A tryptophan on one of the target's helices lay among aromatic and aliphatic side chains, with a run of acidic residues close by. The target was a DUF4298 domain-containing protein from Pasteurellaceae, and the binder was an antibody Fv. All structures and binding effects described here were predicted computationally, and none was measured in an experiment.

Target sequence: MQSKIQQAQDNYGRLLELQKKLADSIKDWQEAAKLAKELETFYQQPEWIELHDNSDSYAIDTKGNFSVLSEDAIWNALWEQKELAGEVADIAINILRNK

Starting heavy and light chains: VH: QVQLVQSGAEVKKPGASVKVSCKASGYTLGDAAIHWVRQAPGQGLEWMGRIIIENGLTKYAPRLQDRVTMTRDTSTSTVYMELSSLRSEDTAVYYCARFRGPRGRSTAYWGQGTTVTVSS VL: DVVMTQSPLSLPVTLGQPASISCKSSQSLEDFLDRTLFNWFQQRPGQSPRRLIYEVSKRDSGVPDRFSGSGSGTDFTLKISRVEAEDVGVYYCMQAAQSPFTFGQGTRLEIK

A model of the two together, with the target as the first chain:
């Protein structure tokens, strides 16, 4: 009984710590969603193909990332955002359904 | 010419692991997501998963996720696929491939394939 | 998992005649960008696969215009207007709308 109480106490402490981190990340999720929508709009514009074809005409500071005019950079980021959101949604649904 | 070059054929015993490499020849891998697809003898194609080069994030086919690991080494422009706990059913040709996004102009690239034979 | 079902699995064709391959998905293939991520691949004997068609109907670079793709929703078709000797091989449909990406069983095209 004593060891079961101590284990529950330790588990409780870990849960509180993780909940604080998860709560802090909500703003990051909201900002990421906004950025993804803005990048989707940019990527889908009819002119993007011409921007891509003429990418050498632009001096862009990519700050160590691939150019938003490269073939796959935005597509990969949008796909990853969707997949991460799906994983989080599945976890959240399971929690709400007590699974 | 730009191409994906894979490591050579492997013969393994059941229970072992295999690690196949895929290196971009003549350029860096760039912004690619590299996919792995295998084909058992006389059979169709099976998607195993993919790795995004820029951030190293992976997605695996659910039936393989407990046995497959994909990694990359950006300094050598190489991605790796490791399959553990090999079974005779894992005998196949393993391909790496770059599929372009919906707005890219490049054609898809496939590696030459790596034959992995699992036998006792 | 999305199941991709091809028919026929074996397709003998006379040179110069048309060929048609059907692929049906177990669910709609729309994605978040309103694109249908559906592809056709060709694998010639002894070779790696090659993409012929992406986004249902768009021919990849270097693919002859005798190849055409069509379809929507769950029903997709690859057509070859006039089969040539170099068209021998196995044709696969693939969906990339959701993980895991899945292929049809393949259609073996042969000259009779």

Numbering runs sequentially along each chain rather than following an antibody scheme. At the start, light F32, L33 and L37 gathered around that tryptophan, target W75, while the heavy chain's CDR-H3 loop reached target W48, I49, D53, E71 and D72. Each variant was compared with the working design, the best found up to that point.

## Heavy R103L

What heavy R103L did to predicted binding was reduce it. This CDR-H3 arginine had hydrogen-bonded to the backbone of target Y43, Q44 and Q45 while resting against Y43, W48 and I49. Leucine's side chain cannot form such bonds, but the variant could not be placed reliably, so the cause remained open.

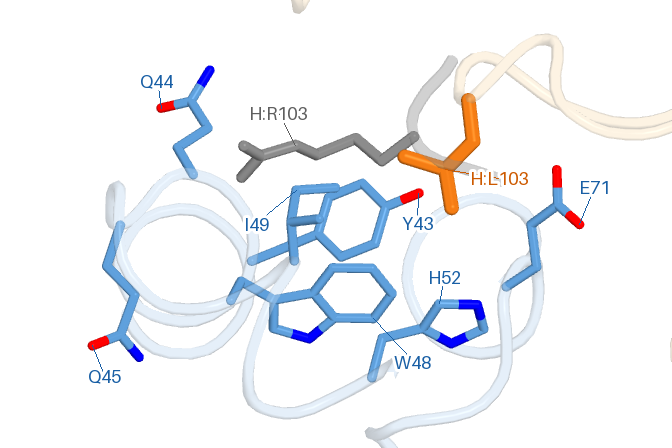
Heavy R103L beside target Y43, W48 and I49, with the old side chain in gray, the new one in orange and target residues in blue. These views use one predicted model apiece and draw its polar contacts as dashes; a bond that most other predictions lack is treated as absent in the text.

## Heavy R103Y

With heavy R103Y introduced, the computed verdict was impaired binding. Tyrosine offered a ring for target Y43 and W48, plus a hydroxyl, yet no dependable pose emerged. Its rigid bulk may have fitted poorly where the flexible arginine had lain.

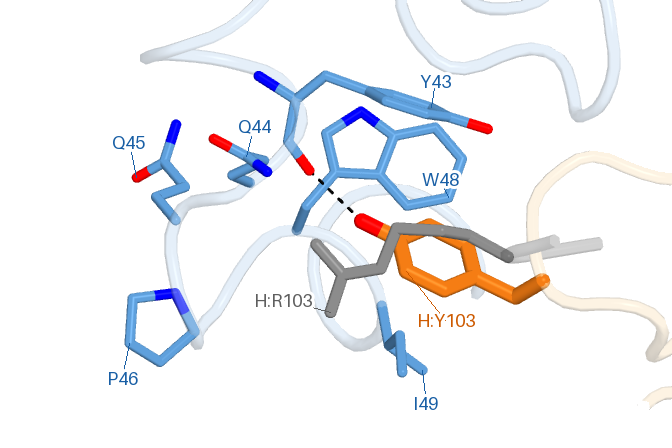
Heavy R103Y with target Y43, Q44, W48 and I49.

## Heavy R105N and light L33F

With heavy R105N and light L33F, the modelled grip on the target was looser than before. Asparagine removed the charge behind a salt bridge to target D53, and phenylalanine enlarged a side chain nestled among target E40, Y43, Q44 and W75. Either could have been costly, and the new contacts were uncertain.

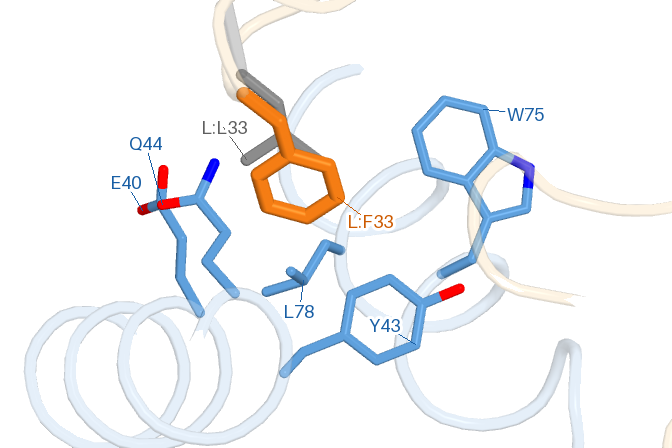
Light L33F among target E40, Y43, Q44 and W75.

## Heavy R103Y and light L33R

Built from the working design, the variant with heavy R103Y and light L33R was predicted to be the weaker binder. The tyrosine had already fared badly alone, and the arginine put a charge where leucine had met target Y43 and W75. Whether it could pair with nearby target E40 was unclear without a trustworthy structure.

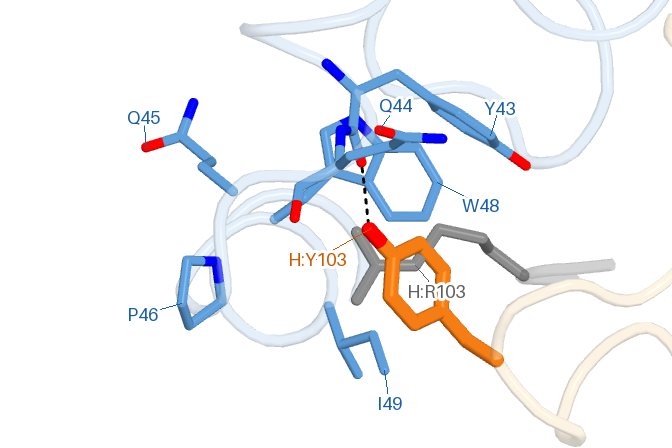
Heavy R103Y near target Y43, Q45, W48 and I49.

## Heavy G101I

Put simply, heavy G101I made the antibody stick less tightly in the prediction. The glycine's backbone had hydrogen-bonded to target D72. Isoleucine branches right beside the backbone and may have strained the loop, although no reliable geometry was available to check this.

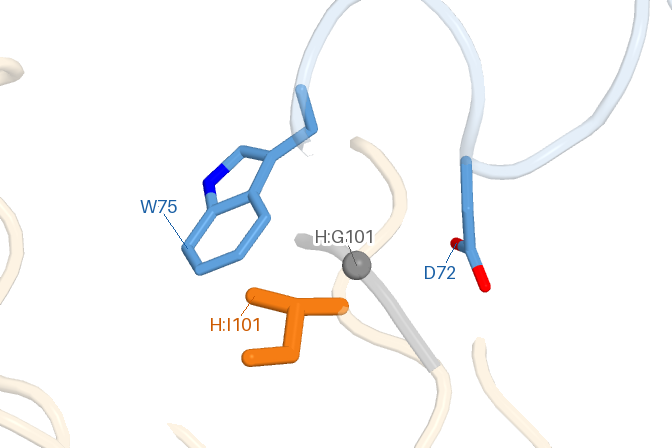
Heavy G101I next to target D72 and W75.

## Heavy R103P

Heavy R103P was predicted to be affinity-enhancing, and this variant became the working design. Of the arginine's contacts, proline kept only the packing against target W48. Elsewhere, heavy R100 gained a hydrogen bond to target Y43 and contact with W75, and heavy D31 came near the like charge of target E71. Heavy G101 lost its bond to target D72, heavy P102 left target W75, and heavy R105 kept its salt bridge to target D53 without the packing.

The arginine's hydrogen bonds were therefore dispensable. Proline restricts the backbone as leucine and tyrosine do not, so it may have favored a better arrangement of the whole loop.

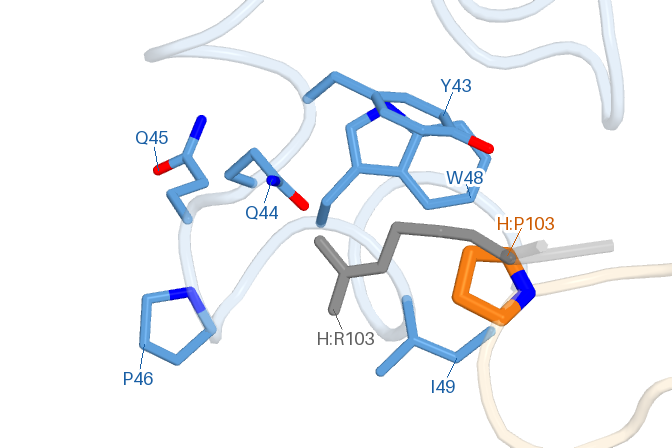
Heavy R103P with target Y43, P46, W48 and I49.

## Heavy P102Q

Relative to the new working design, heavy P102Q reduced predicted binding. This proline had come to lie against target H52 and E71. Glutamine's position could not be established, but a flexible, polar side chain was plausibly a poor replacement for that nonpolar surface.

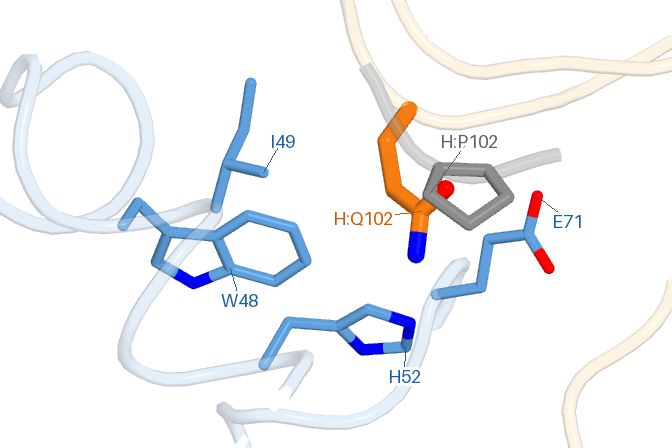
Heavy P102Q near target W48, I49, H52 and E71.

## Heavy R105T

When heavy R105T was introduced, the verdict was a severe impairment of modelled binding. Threonine is short and neutral, so it could not reproduce the arginine's salt bridge to target D53. Losing that pairing was a likely cause, though the variant gave no convincing pose.

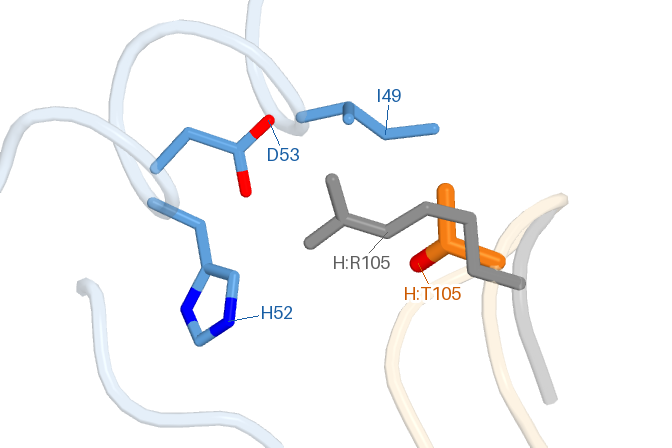
Heavy R105T beside target I49, H52 and D53.

## Light D34G

The light D34G variant's predicted grip was far looser than before. The aspartate had only grazed target Q44, and the new structure was uncertain, so contacts did not explain the size of the loss. Glycine may have made CDR-L1 too flexible to present its neighboring hydrophobic residues well.

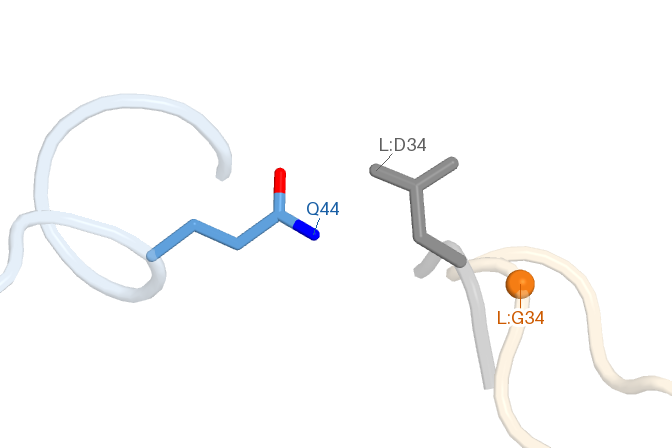
Light D34G next to target Q44.

## Heavy E54L

Made from the same working design, heavy E54L was computed to be a much weaker binder. This CDR-H2 glutamate had leaned on target F66. Leucine would seem a natural partner for an aromatic ring, yet no credible complex resulted, and the old contact offered no explanation.

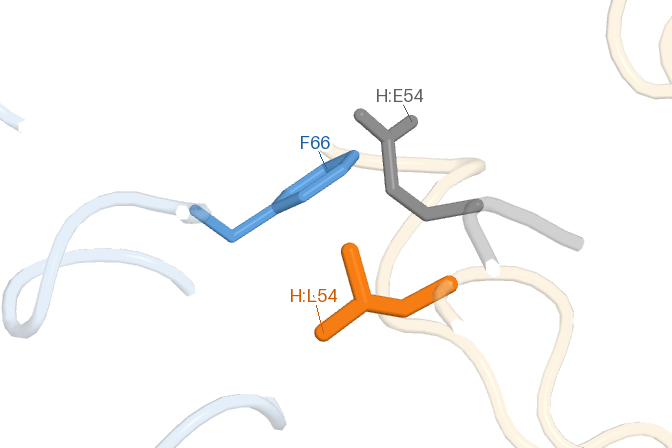
Heavy E54L beside target F66.

## Light F32Y

In short, light F32Y was expected to make the antibody hold less tightly. Phenylalanine had fitted against target W75, L78, W79 and K82. Tyrosine adds only a hydroxyl, which may have been hard to accommodate on this largely nonpolar patch, though its placement remained uncertain.

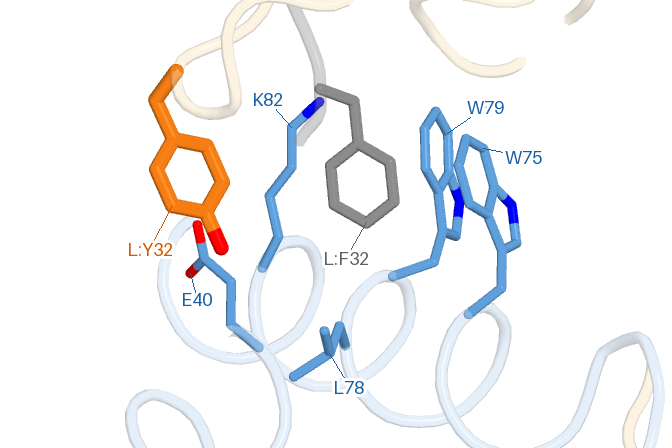
Light F32Y, laid onto the earlier design's pose, with target W75, L78, W79 and K82.

## Heavy R100Y and light L33F

Together, heavy R100Y and light L33F sharply reduced predicted binding. The arginine had formed a salt bridge to target D72, hydrogen-bonded to Y43 and touched W75, while the leucine had sat among target E40, Y43, W75 and L78. Neither replacement could be located with confidence. Light L33F had now appeared in two losing pairs, but its own effect was not isolated.

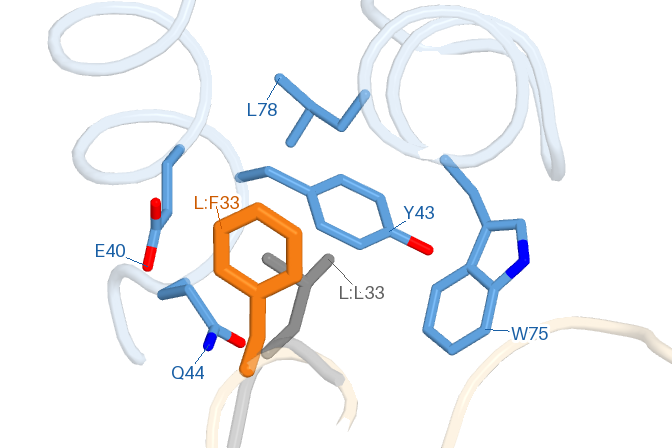
Light L33F, superimposed on the earlier design's pose, with target E40, Y43, W75 and L78.

## Light F32M

What light F32M did to computed binding was weaken it greatly. Methionine kept the hydrophobic character but gave up the flat ring that had met target W75 and W79, and no firm pose was found. Taken with the tyrosine result, this suggested a preference for a side chain both aromatic and nonpolar.

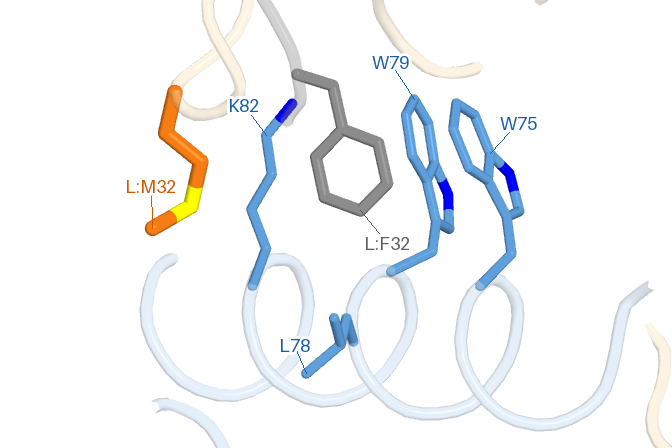
Light F32M, overlaid on the earlier design's pose, with target W75, L78, W79 and K82.

## Heavy G101H and P102L

With heavy G101H and P102L introduced, the predicted verdict was improved binding, and both were carried forward. Glycine had only brushed target E71, whereas histidine lay against target W75 and hydrogen-bonded to it. Leucine retained proline's contacts with target H52 and E71 and extended to W48.

Heavy R100 meanwhile let go of target Y43 and W75 and gained a salt bridge to E71. Light D34 gained a hydrogen bond to target Q44, and heavy D31 no longer sat close to the charge of target E71. Fuller coverage of the target's tryptophans may explain the gain, but neither substitution could be credited alone.

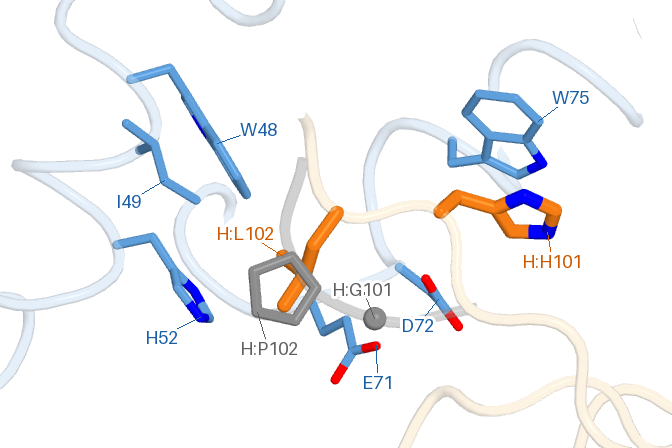
Heavy G101H and P102L with target W48, H52, E71 and W75.

## Heavy R100S

The heavy R100S variant's modelled grip was tighter than before, making it the working design. Serine replaced the salt bridge to target E71 with a hydrogen bond and close packing, and the backbone of heavy H101 gained a bond to target D72. Heavy D31 now touched target E71, bringing their like charges together again, and heavy R98 lost its salt bridge to target D72.

Giving up a positive charge beside acidic residues would ordinarily look costly. The smaller side chain may have let the loop settle closely enough to compensate.

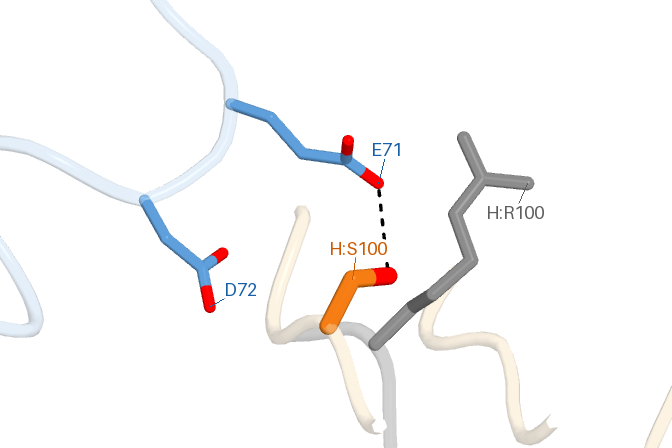
Heavy R100S beside target E71 and D72.

## Heavy F99S and light R35S

Built on that design, the variant with heavy F99S and light R35S was the weaker binder in the prediction. Heavy position 99 hardly met target D72 before or after. Light R35 had hydrogen-bonded to target Y43 and rested on W75, whereas serine made no lasting contact. Target W75 also lost its hydrogen bond with heavy H101 and its packing with light L33. That pointed toward the light substitution, although removing heavy F99 could have disturbed the loops from within.

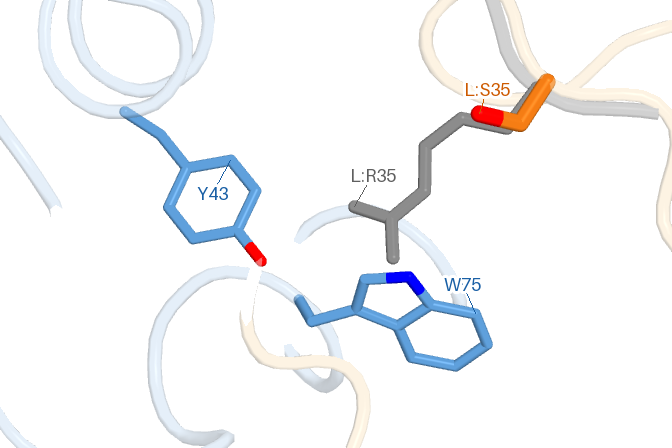
Light R35S near target Y43 and W75.

## Heavy R105G

Put plainly, heavy R105G was predicted to make the antibody stick far less tightly. Glycine removed a side chain that had touched target I49 and paired with D53, and the resulting pose was unresolved. Extra loop flexibility may have contributed, but the lost charge was common to every replacement tried here.

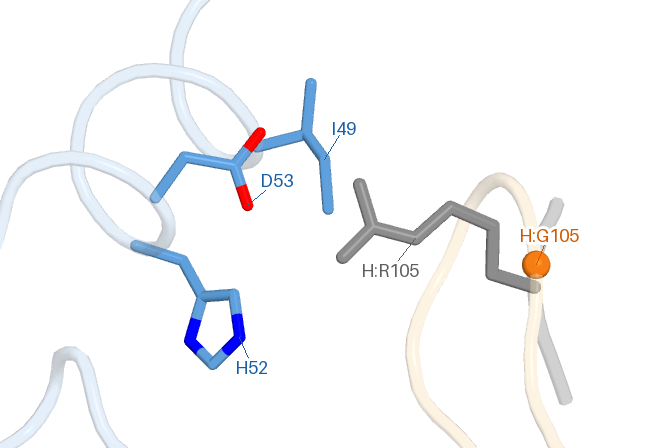
Heavy R105G with target I49, H52 and D53.

## Heavy I52L

Heavy I52L came out as roughly neutral for predicted affinity and was not kept. Isoleucine and leucine both rested against target N76, suggesting that this contact tolerated either branching pattern.

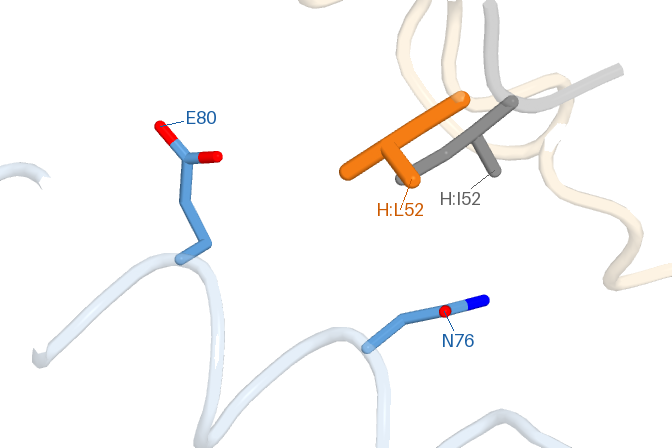
Heavy I52L near target N76 and E80.

## The final design and the target's preferences

The best design carried heavy R100S, G101H, P102L and R103P, all in CDR-H3. Its predicted binding was far better than that of the starting antibody, with moderate confidence in the modelled interface.

Final heavy and light chains: VH: QVQLVQSGAEVKKPGASVKVSCKASGYTLGDAAIHWVRQAPGQGLEWMGRIIIENGLTKYAPRLQDRVTMTRDTSTSTVYMELSSLRSEDTAVYYCARFSHLPGRSTAYWGQGTTVTVSS VL: DVVMTQSPLSLPVTLGQPASISCKSSQSLEDFLDRTLFNWFQQRPGQSPRRLIYEVSKRDSGVPDRFSGSGSGTDFTLKISRVEAEDVGVYYCMQAAQSPFTFGQGTRLEIK

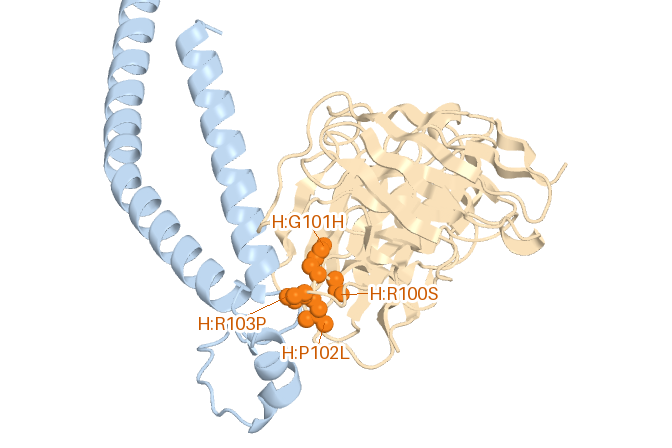
The whole final complex, with the target in pale blue, the binder in pale orange and the side chains that differ from the start as orange spheres.

The predictions favored surrounding target W75 with well-fitted side chains: phenylalanine at light 32, leucines at light 33 and 37, arginine at light 35 and histidine at heavy 101. Around target W48, they favored leucine at heavy 102 and proline at heavy 103, though that leucine was only tested together with the histidine.

The target's acidic residues called for different partners. Target D53 was best served by arginine at heavy 105, while beside target E71, which was already paired with heavy R98, a small hydrogen-bonding serine was preferred at heavy 100. Heavy D31's hydrogen bonds around target S70 and heavy K59's salt bridge to target E87 also supported the modelled interface, but neither position was varied.

The predictions argued against neutral replacements for heavy R105, tyrosine or methionine at light 32, isoleucine at heavy 101, glutamine at heavy 102, and leucine or tyrosine at heavy 103. They also favored keeping light D34 and heavy E54, whose modest contacts gave little warning of how much predicted binding fell when they were replaced.